The target is a bacterial maleylpyruvate isomerase.

Target sequence: MRLFAYFRSSTSYRVRIALNLKGLEYDIVPVNLRTSEQSAAEFTARNPFGGVPMLEADGRDRAQSMAILEWLDEAYPEPALLPSGIEDRYTVRELTYAIATEIHALNNLQVLKHLRGAMGHSEAETDEWYRHWLARTLDPVETRLAQLGTGDFLMDGRPGLFEVVLLPQLFNARKLDFDLSRHPHLTRIEAACLALPAFQRAHPDNQPDTPQ

Starting minibinder sequence: GREERRERLREQAYAALDQEFAADPNFPFAPGSPEARERIEAMTEDAVDVMDERGMDPDEFLDRFGTV

This is the structural model for those sequences.
Amino acid sequence: MRLFAYFRSSTSYRVRIALNLKGLEYDIVPVNLRTSEQSAAEFTARNPFGGVPMLEADGRDRAQSMAILEWLDEAYPEPALLPSGIEDRYTVRELTYAIATEIHALNNLQVLKHLRGAMGHSEAETDEWYRHWLARTLDPVETRLAQLGTGDFLMDGRPGLFEVVLLPQLFNARKLDFDLSRHPHLTRIEAACLALPAFQRAHPDNQPDTPQ
Amino acid sequence: GREERRERLREQAYAALDQEFAADPNFPFAPGSPEARERIEAMTEDAVDVMDERGMDPDEFLDRFGTV
């Protein structure tokens, strides 16, 4: 497998975590988002969405991190990222997709560049935009985790799809000095995940294209 | 002094922002156009103010505010 990725891309980080949890071997192919390599004609010919991650696996170029994650769990079912029961799967997906569709969809690179570059909003206005959408979803996710009575992971005893999507989002939140002091369930889950080799190896500081 | 530091930050920030936005097909201004330069200059002045206020260099600024 080859993963076309950028070290600071939160959606690339999701796929690195999942590949590591599944024990799958892969090579990183760096795509520099700071020089817009994702927009080059050669790249967009393979991925018309013009973004990372792109997973080259089983003779196919696979885009969209959430589709990649669900495909990995179906194609390589062990260890599972989702529980077996329809209602438990719903609970994991509910919280996972809240982050993917209510935070990242509004706070991705293309949205932020459009606000600043096309619409002319300031850094301060863009920062306020990012923080607004973080809080609007992290607060109810925290409430739901408290209601569920979760331990170190949303699924019993192991990380799953929720943690795969959560950890990259919390990394971005901490880069902005977002205050997580009122999110003890999220920070407990974060600490448990960061203690695991799969999450450590996926960390943006440990990639071939990490500056240094 | 301070004015010399701001000028260096401006040059570095402009180069980084130009590199990122000028090659982006979703940036609505033609590369090298007066409109593109004006927009990148406006973003540069805003970035310089943030960097000067917080004591950041351009790499720190881009890492903090280049979340993806």

Every structure and outcome described here is a computational prediction, and none has been tested by experiment.

The first trial puts tyrosine in place of the binder's Gly66, a third-helix residue that only grazes the target's Arg8 and Arg34. Predicted affinity rises, and this design becomes the parent, on which further swaps are made. The new ring rests against the target's Tyr6, Leu33, Arg34 and Leu109. It probably fills space that glycine leaves empty, covering nonpolar surface on those side chains.

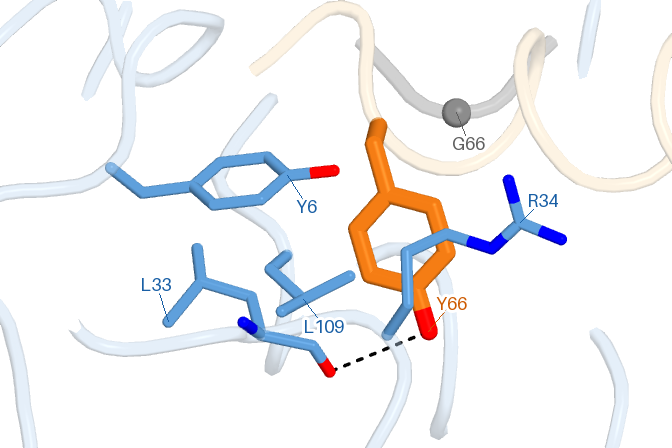
Tyrosine in place of Gly66, with the old residue gray, the new side chain orange, and the target's Tyr6, Leu33, Arg34 and Leu109 blue. Each close-up shows one of several predicted models, with close polar atoms joined by dashes; some don't hold up in repeat predictions, and the text doesn't count them.

Next comes leucine in place of Pro28, which sits in the loop after the binder's first helix and touches the target's Ala118. The design scores below the parent and is set aside. Leucine still reaches Ala118, so the contacts do not explain the drop. Proline restricts backbone rotation, and the loop may depend on that stiffness.

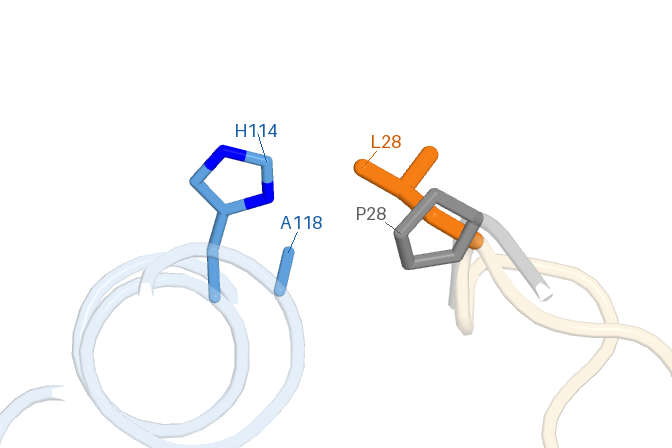
Leucine in place of Pro28, with the target's His114 and Ala118.

Tyrosine in place of Arg64 alters a third-helix residue that lightly brushes the target's Asp127, Lys175 and Leu176. The swap is predicted to be tolerated, with no gain, so the parent stays. Tyrosine hydrogen-bonds to Asp127 and leans on Leu176, while the binder's Asp46 loses its hydrogen bond to the backbone of target Glu123. These changes may roughly cancel.

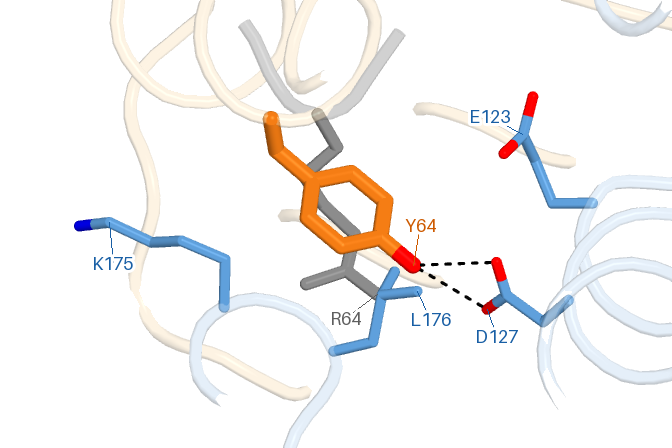
Tyrosine in place of Arg64, with the target's Glu123, Asp127, Lys175 and Leu176.

The following trial returns to the loop with alanine in place of Pro28, the neighbor of target Ala118. Predicted affinity is lower, and proline is kept. Alanine also preserves the Ala118 contact. Since a larger and a smaller side chain both fall short, proline's hold on the backbone is a likelier explanation than its size.

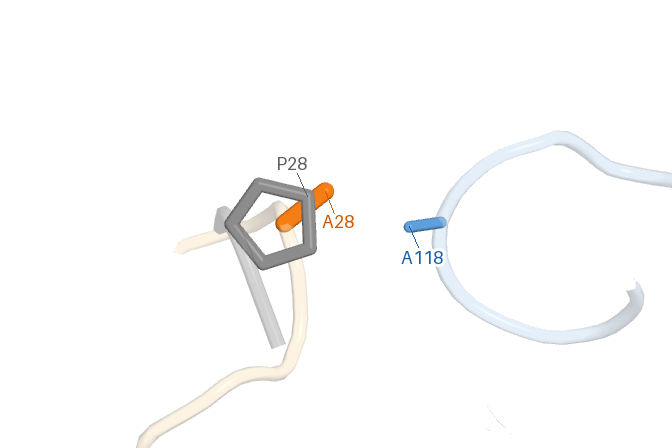
Alanine in place of Pro28, with the target's Ala118.

One trial combines tyrosine in place of Arg39 with tryptophan in place of Asp63. From the binder's second helix, Arg39 hydrogen-bonds to the backbone of target Gly117 and Ala118 and lies against Gly117 and Gly120. Asp63, in the third helix, forms a salt bridge with target Arg8. The pair is predicted to be severely damaging and is dropped. The model cannot place this binder reliably, so there are no new contacts to read. Both swaps trade a charged partner for a bulky ring, and either or both could be responsible.

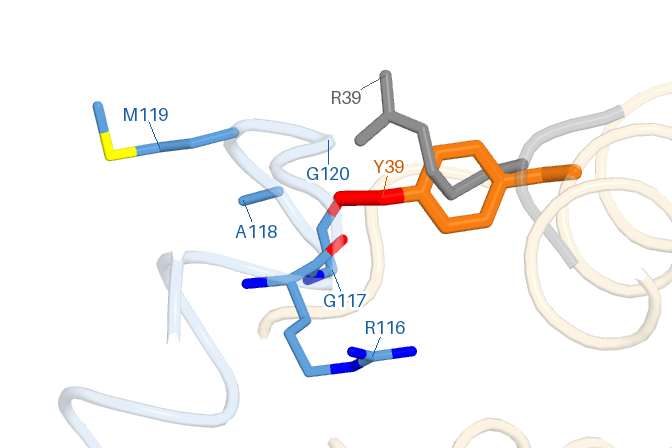
Tyrosine in place of Arg39, with the target's Arg116, Gly117, Ala118, Met119 and Gly120.

Lysine in place of Asp46 reverses a charge in the second helix, where aspartate touches the target's Ser122 and Glu123 and hydrogen-bonds to the Glu123 backbone. This is expected to reduce affinity, and the parent stands. Lysine keeps the Ser122 contact but bonds to the backbone of Gly120 instead, and the binder's Arg39 and Met43 lose contact with target Gly117 and Arg116, respectively. A positive charge might seem a good match for Glu123, but the longer side chain appears to unsettle its neighbors.

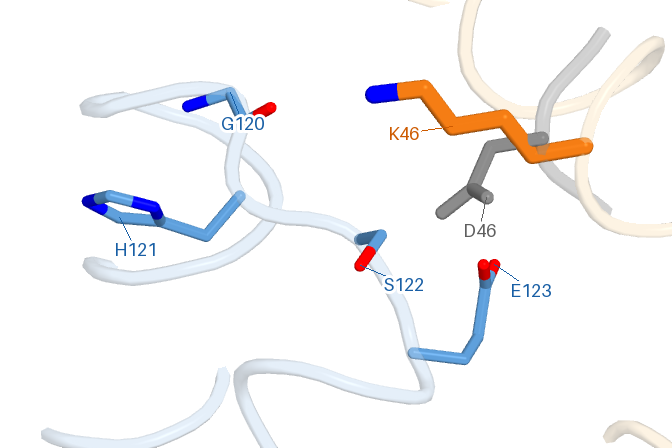
Lysine in place of Asp46, with the target's Gly120, His121, Ser122 and Glu123.

In the binder's first helix, valine in place of Glu20 removes a side chain that lies along the target's Lys113 and forms a salt bridge with it. Predicted affinity is essentially unchanged, and the swap is not adopted. Valine only skims target Ser36 and Lys113. Elsewhere, binder Asp46 gains a salt bridge to target Arg116, and binder Tyr66 loses touch with target Tyr6. The original bridge may be worth little, or the new one may compensate.

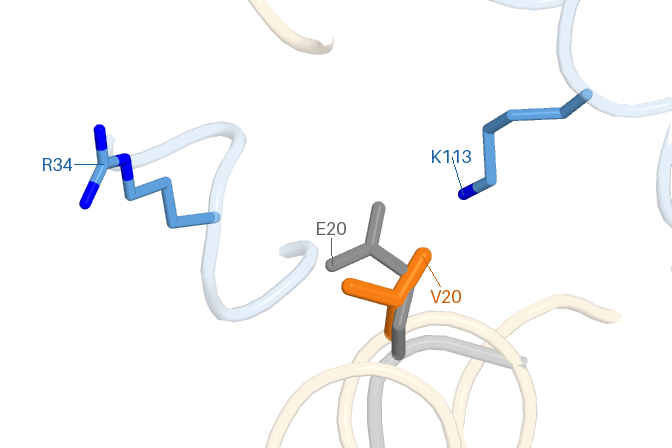
Valine in place of Glu20, with the target's Arg34 and Lys113.

Aspartate in place of Phe27 changes a loop residue whose ring lies on the target's Gly117. Predicted affinity falls, so phenylalanine stays. Aspartate finds no lasting partner on the target, and binder Arg39 loses its hydrogen bond to Ala118 and its contact with Gly120. Glycine leaves a flat patch that a ring can cover, and a small charged group is probably a poor substitute.

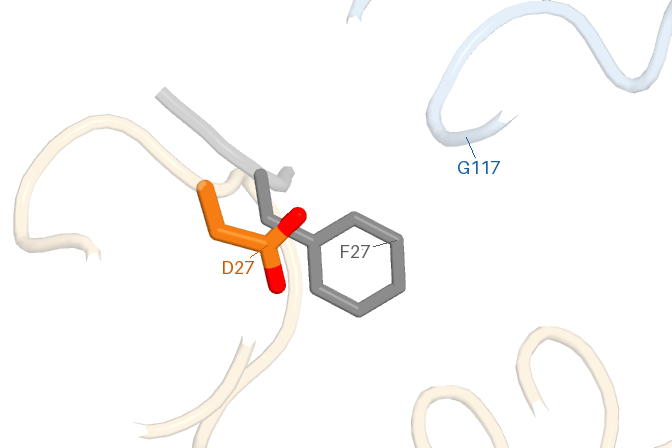
Aspartate in place of Phe27, with the target's Gly117.

Methionine in place of Val50 is tried together with phenylalanine in place of Pro58. Val50, in the second helix, touches the target's Glu123, while Pro58, in the third, makes no persistent contact with the target. The combination scores above the parent and replaces it. Methionine still touches Glu123, and phenylalanine stays clear of the target. Nearby, the backbone of binder Met43 gains a hydrogen bond to target Arg116, Asp46 forms a salt bridge with that arginine, and binder Phe65 shifts from Arg116 to Leu109. The helices may be settling differently, but neither swap can be credited alone.

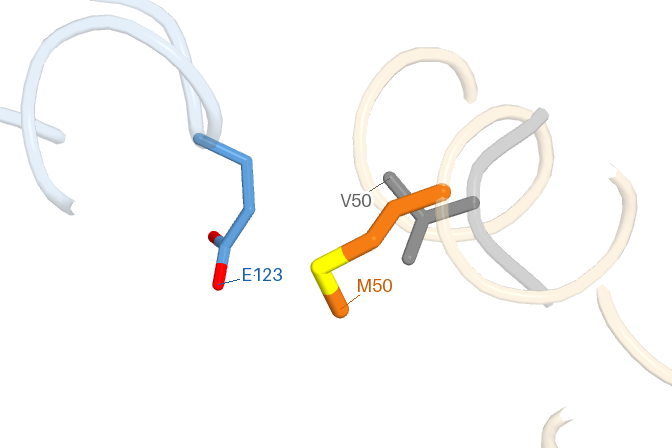
Methionine in place of Val50, with the target's Glu123.

Another pairing puts isoleucine in place of Arg54 and threonine in place of Leu62. Arg54, in the second helix, has only glancing contact with the target's Asp127, as Leu62, in the third, does with Arg34. Together they are expected to reduce affinity, and neither is kept. Threonine settles against Arg34, but isoleucine has no regular target partner. The bonds from Met43 and Asp46 to target Arg116 disappear, as does a hydrogen bond from the backbone of binder Val68 to target Asn172. Those indirect losses may explain the result, though the two swaps cannot be separated.

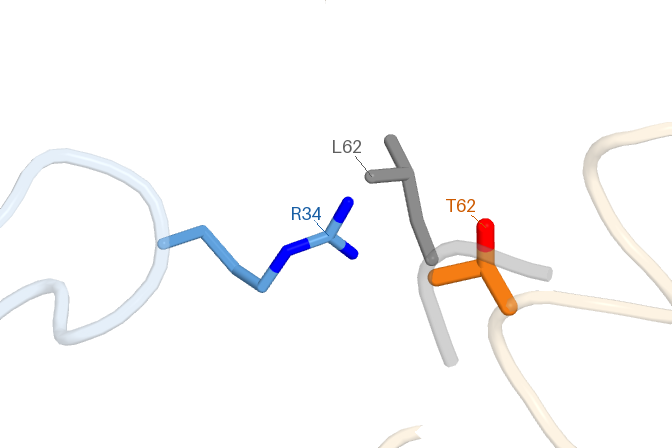
Threonine in place of Leu62, with the target's Arg34.

Lysine in place of Glu20 puts a positive charge where the binder had a salt bridge to target Lys113. Predicted affinity is far lower, and the parent is retained. The new lysine hydrogen-bonds to the backbone of target Leu33 and still lies against Lys113, while binder Phe65 and Tyr66 lose their contacts with Leu109 and Tyr6, respectively. Because neutral valine is tolerated here, repulsion from the target's Lys113 and Arg34 is a likelier cause than the missing bridge.

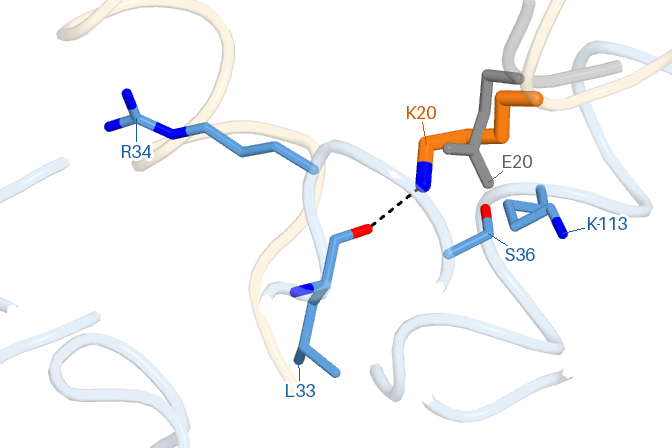
Lysine in place of Glu20, with the target's Leu33, Arg34, Ser36 and Lys113.

Leucine in place of Phe65 shrinks a third-helix side chain that rests on the target's Leu109. The swap is predicted to be damaging and is not carried forward. Leucine makes only faint contact with target Leu109, Arg116 and Glu123, and the bonds from binder Met43 and Asp46 to Arg116 are lost. Although both residues are hydrophobic, this space seems to need the reach and breadth of the ring.

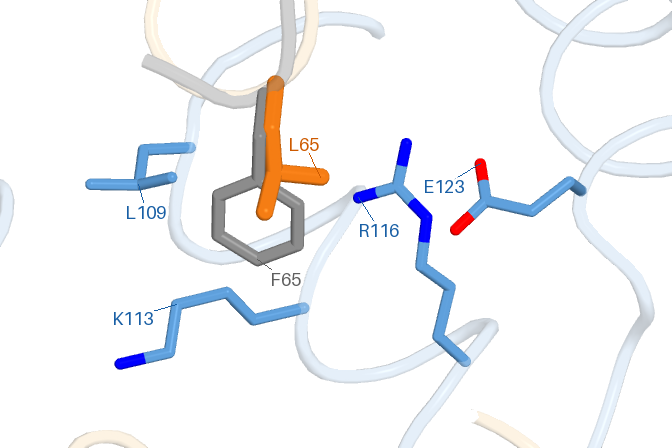
Leucine in place of Phe65, with the target's Leu109, Lys113, Arg116 and Glu123.

Glutamate in place of Asp46 comes with serine in place of Asp63. In this parent, Asp46 forms a salt bridge with target Arg116, touches Ser122 and Glu123, and hydrogen-bonds to the Glu123 backbone. Asp63 forms salt bridges with target Arg8, Arg34 and Lys175. Predicted affinity falls sharply, and both swaps are discarded. Glutamate keeps the Arg116 bridge but loses the backbone bond, while serine offers only a hydrogen bond to Arg8. Removing a negative charge from that positive cluster is a plausible cause, although the glutamate may contribute.

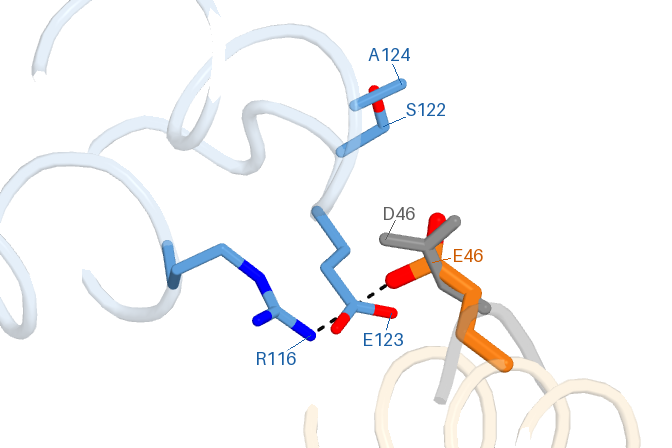
Glutamate in place of Asp46, with the target's Arg116, Ser122, Glu123 and Ala124.

Aspartate in place of Glu20 shortens the side chain paired with target Lys113 while keeping its charge. This is expected to enhance affinity, and the design becomes the parent. Asp20 retains the salt bridge, touches target Arg34, and hydrogen-bonds with both the side chain and backbone of Ser36. Binder Gln19 and Pro25 regain contact with target Thr35 and Ser39, respectively, although Met43 and Asp46 give up their bonds to Arg116. The shorter acid probably lets the first helix sit closer to the target's loop, an advantage that charge alone does not supply.

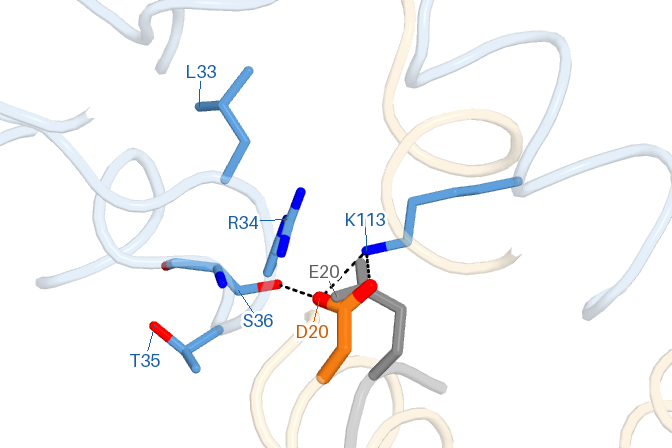
Aspartate in place of Glu20, with the target's Leu33, Arg34, Thr35, Ser36 and Lys113.

Next door, serine in place of Phe21 removes a ring that lies across the target's Lys113 and Gly117. The design scores far below the parent, which is kept. Serine makes no sustained contact with the target. Binder Gln19 also loses Thr35, and Asp20 loses Arg34 and the bond from its backbone to Ser36. The ring likely both covers the target helix and holds its own neighbors in position.

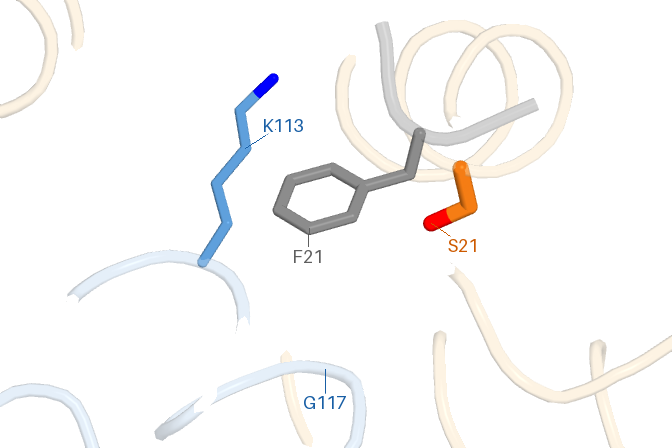
Serine in place of Phe21, with the target's Lys113 and Gly117.

Alanine in place of Met50 trims a second-helix side chain that touches the target's Glu123. Predicted affinity holds about level, and the parent stays. Alanine still touches Glu123, and binder Arg54 gains a salt bridge to it, while binder Phe65 loses contact with target Arg116. Methionine's length therefore seems dispensable here, though this does not establish that Phe58 caused the earlier gain.

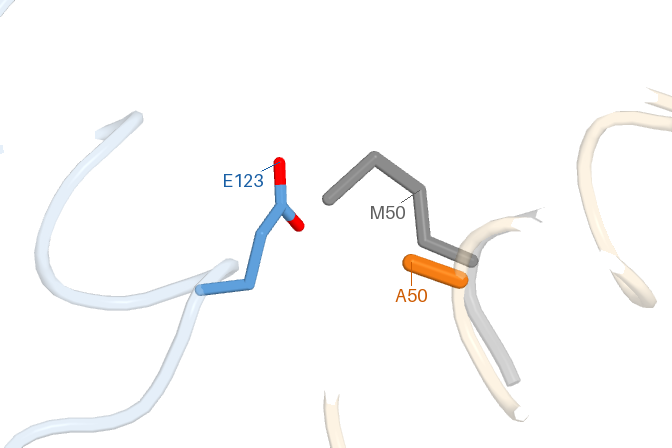
Alanine in place of Met50, with the target's Glu123.

The best design carries Asp20, Met50, Phe58 and Tyr66. It scores far above the starting binder, and its interface is predicted with confidence.

Final sequence: GREERRERLREQAYAALDQDFAADPNFPFAPGSPEARERIEAMTEDAVDMMDERGMDFDEFLDRFYTV

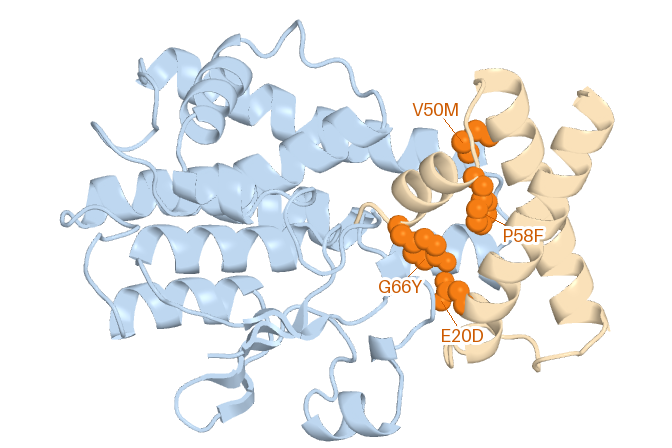
The whole final complex, with the target pale blue, the binder pale orange, and side chains that differ from the start as orange spheres.

Against this target, the predictions favor aromatic rings at several binder positions. Phe21 covers the target's Lys113 and Gly117, Phe27 also lies on Gly117, and Phe65 sits near Leu109, Arg116 and Glu123. Tyr66 fills the space among Tyr6, Leu33, Arg34 and Leu109. The loop does best with proline at binder position 28.

They also favor a short acid at binder position 20, where it can reach both Ser36 and Lys113 on the target. Asp46 beside target Ser122 and Glu123 is worth keeping. So, probably, are Asp63, facing target Arg8, Arg34 and Lys175, and Arg39, bonded to the backbone of target Gly117 and Ala118, although these two were changed only in paired swaps. Binder positions 50 and 64 appear more forgiving. The changes to avoid, by these predictions, are a positive charge at position 20 or 46, a smaller side chain at any of the interface rings, and the loss of Pro28.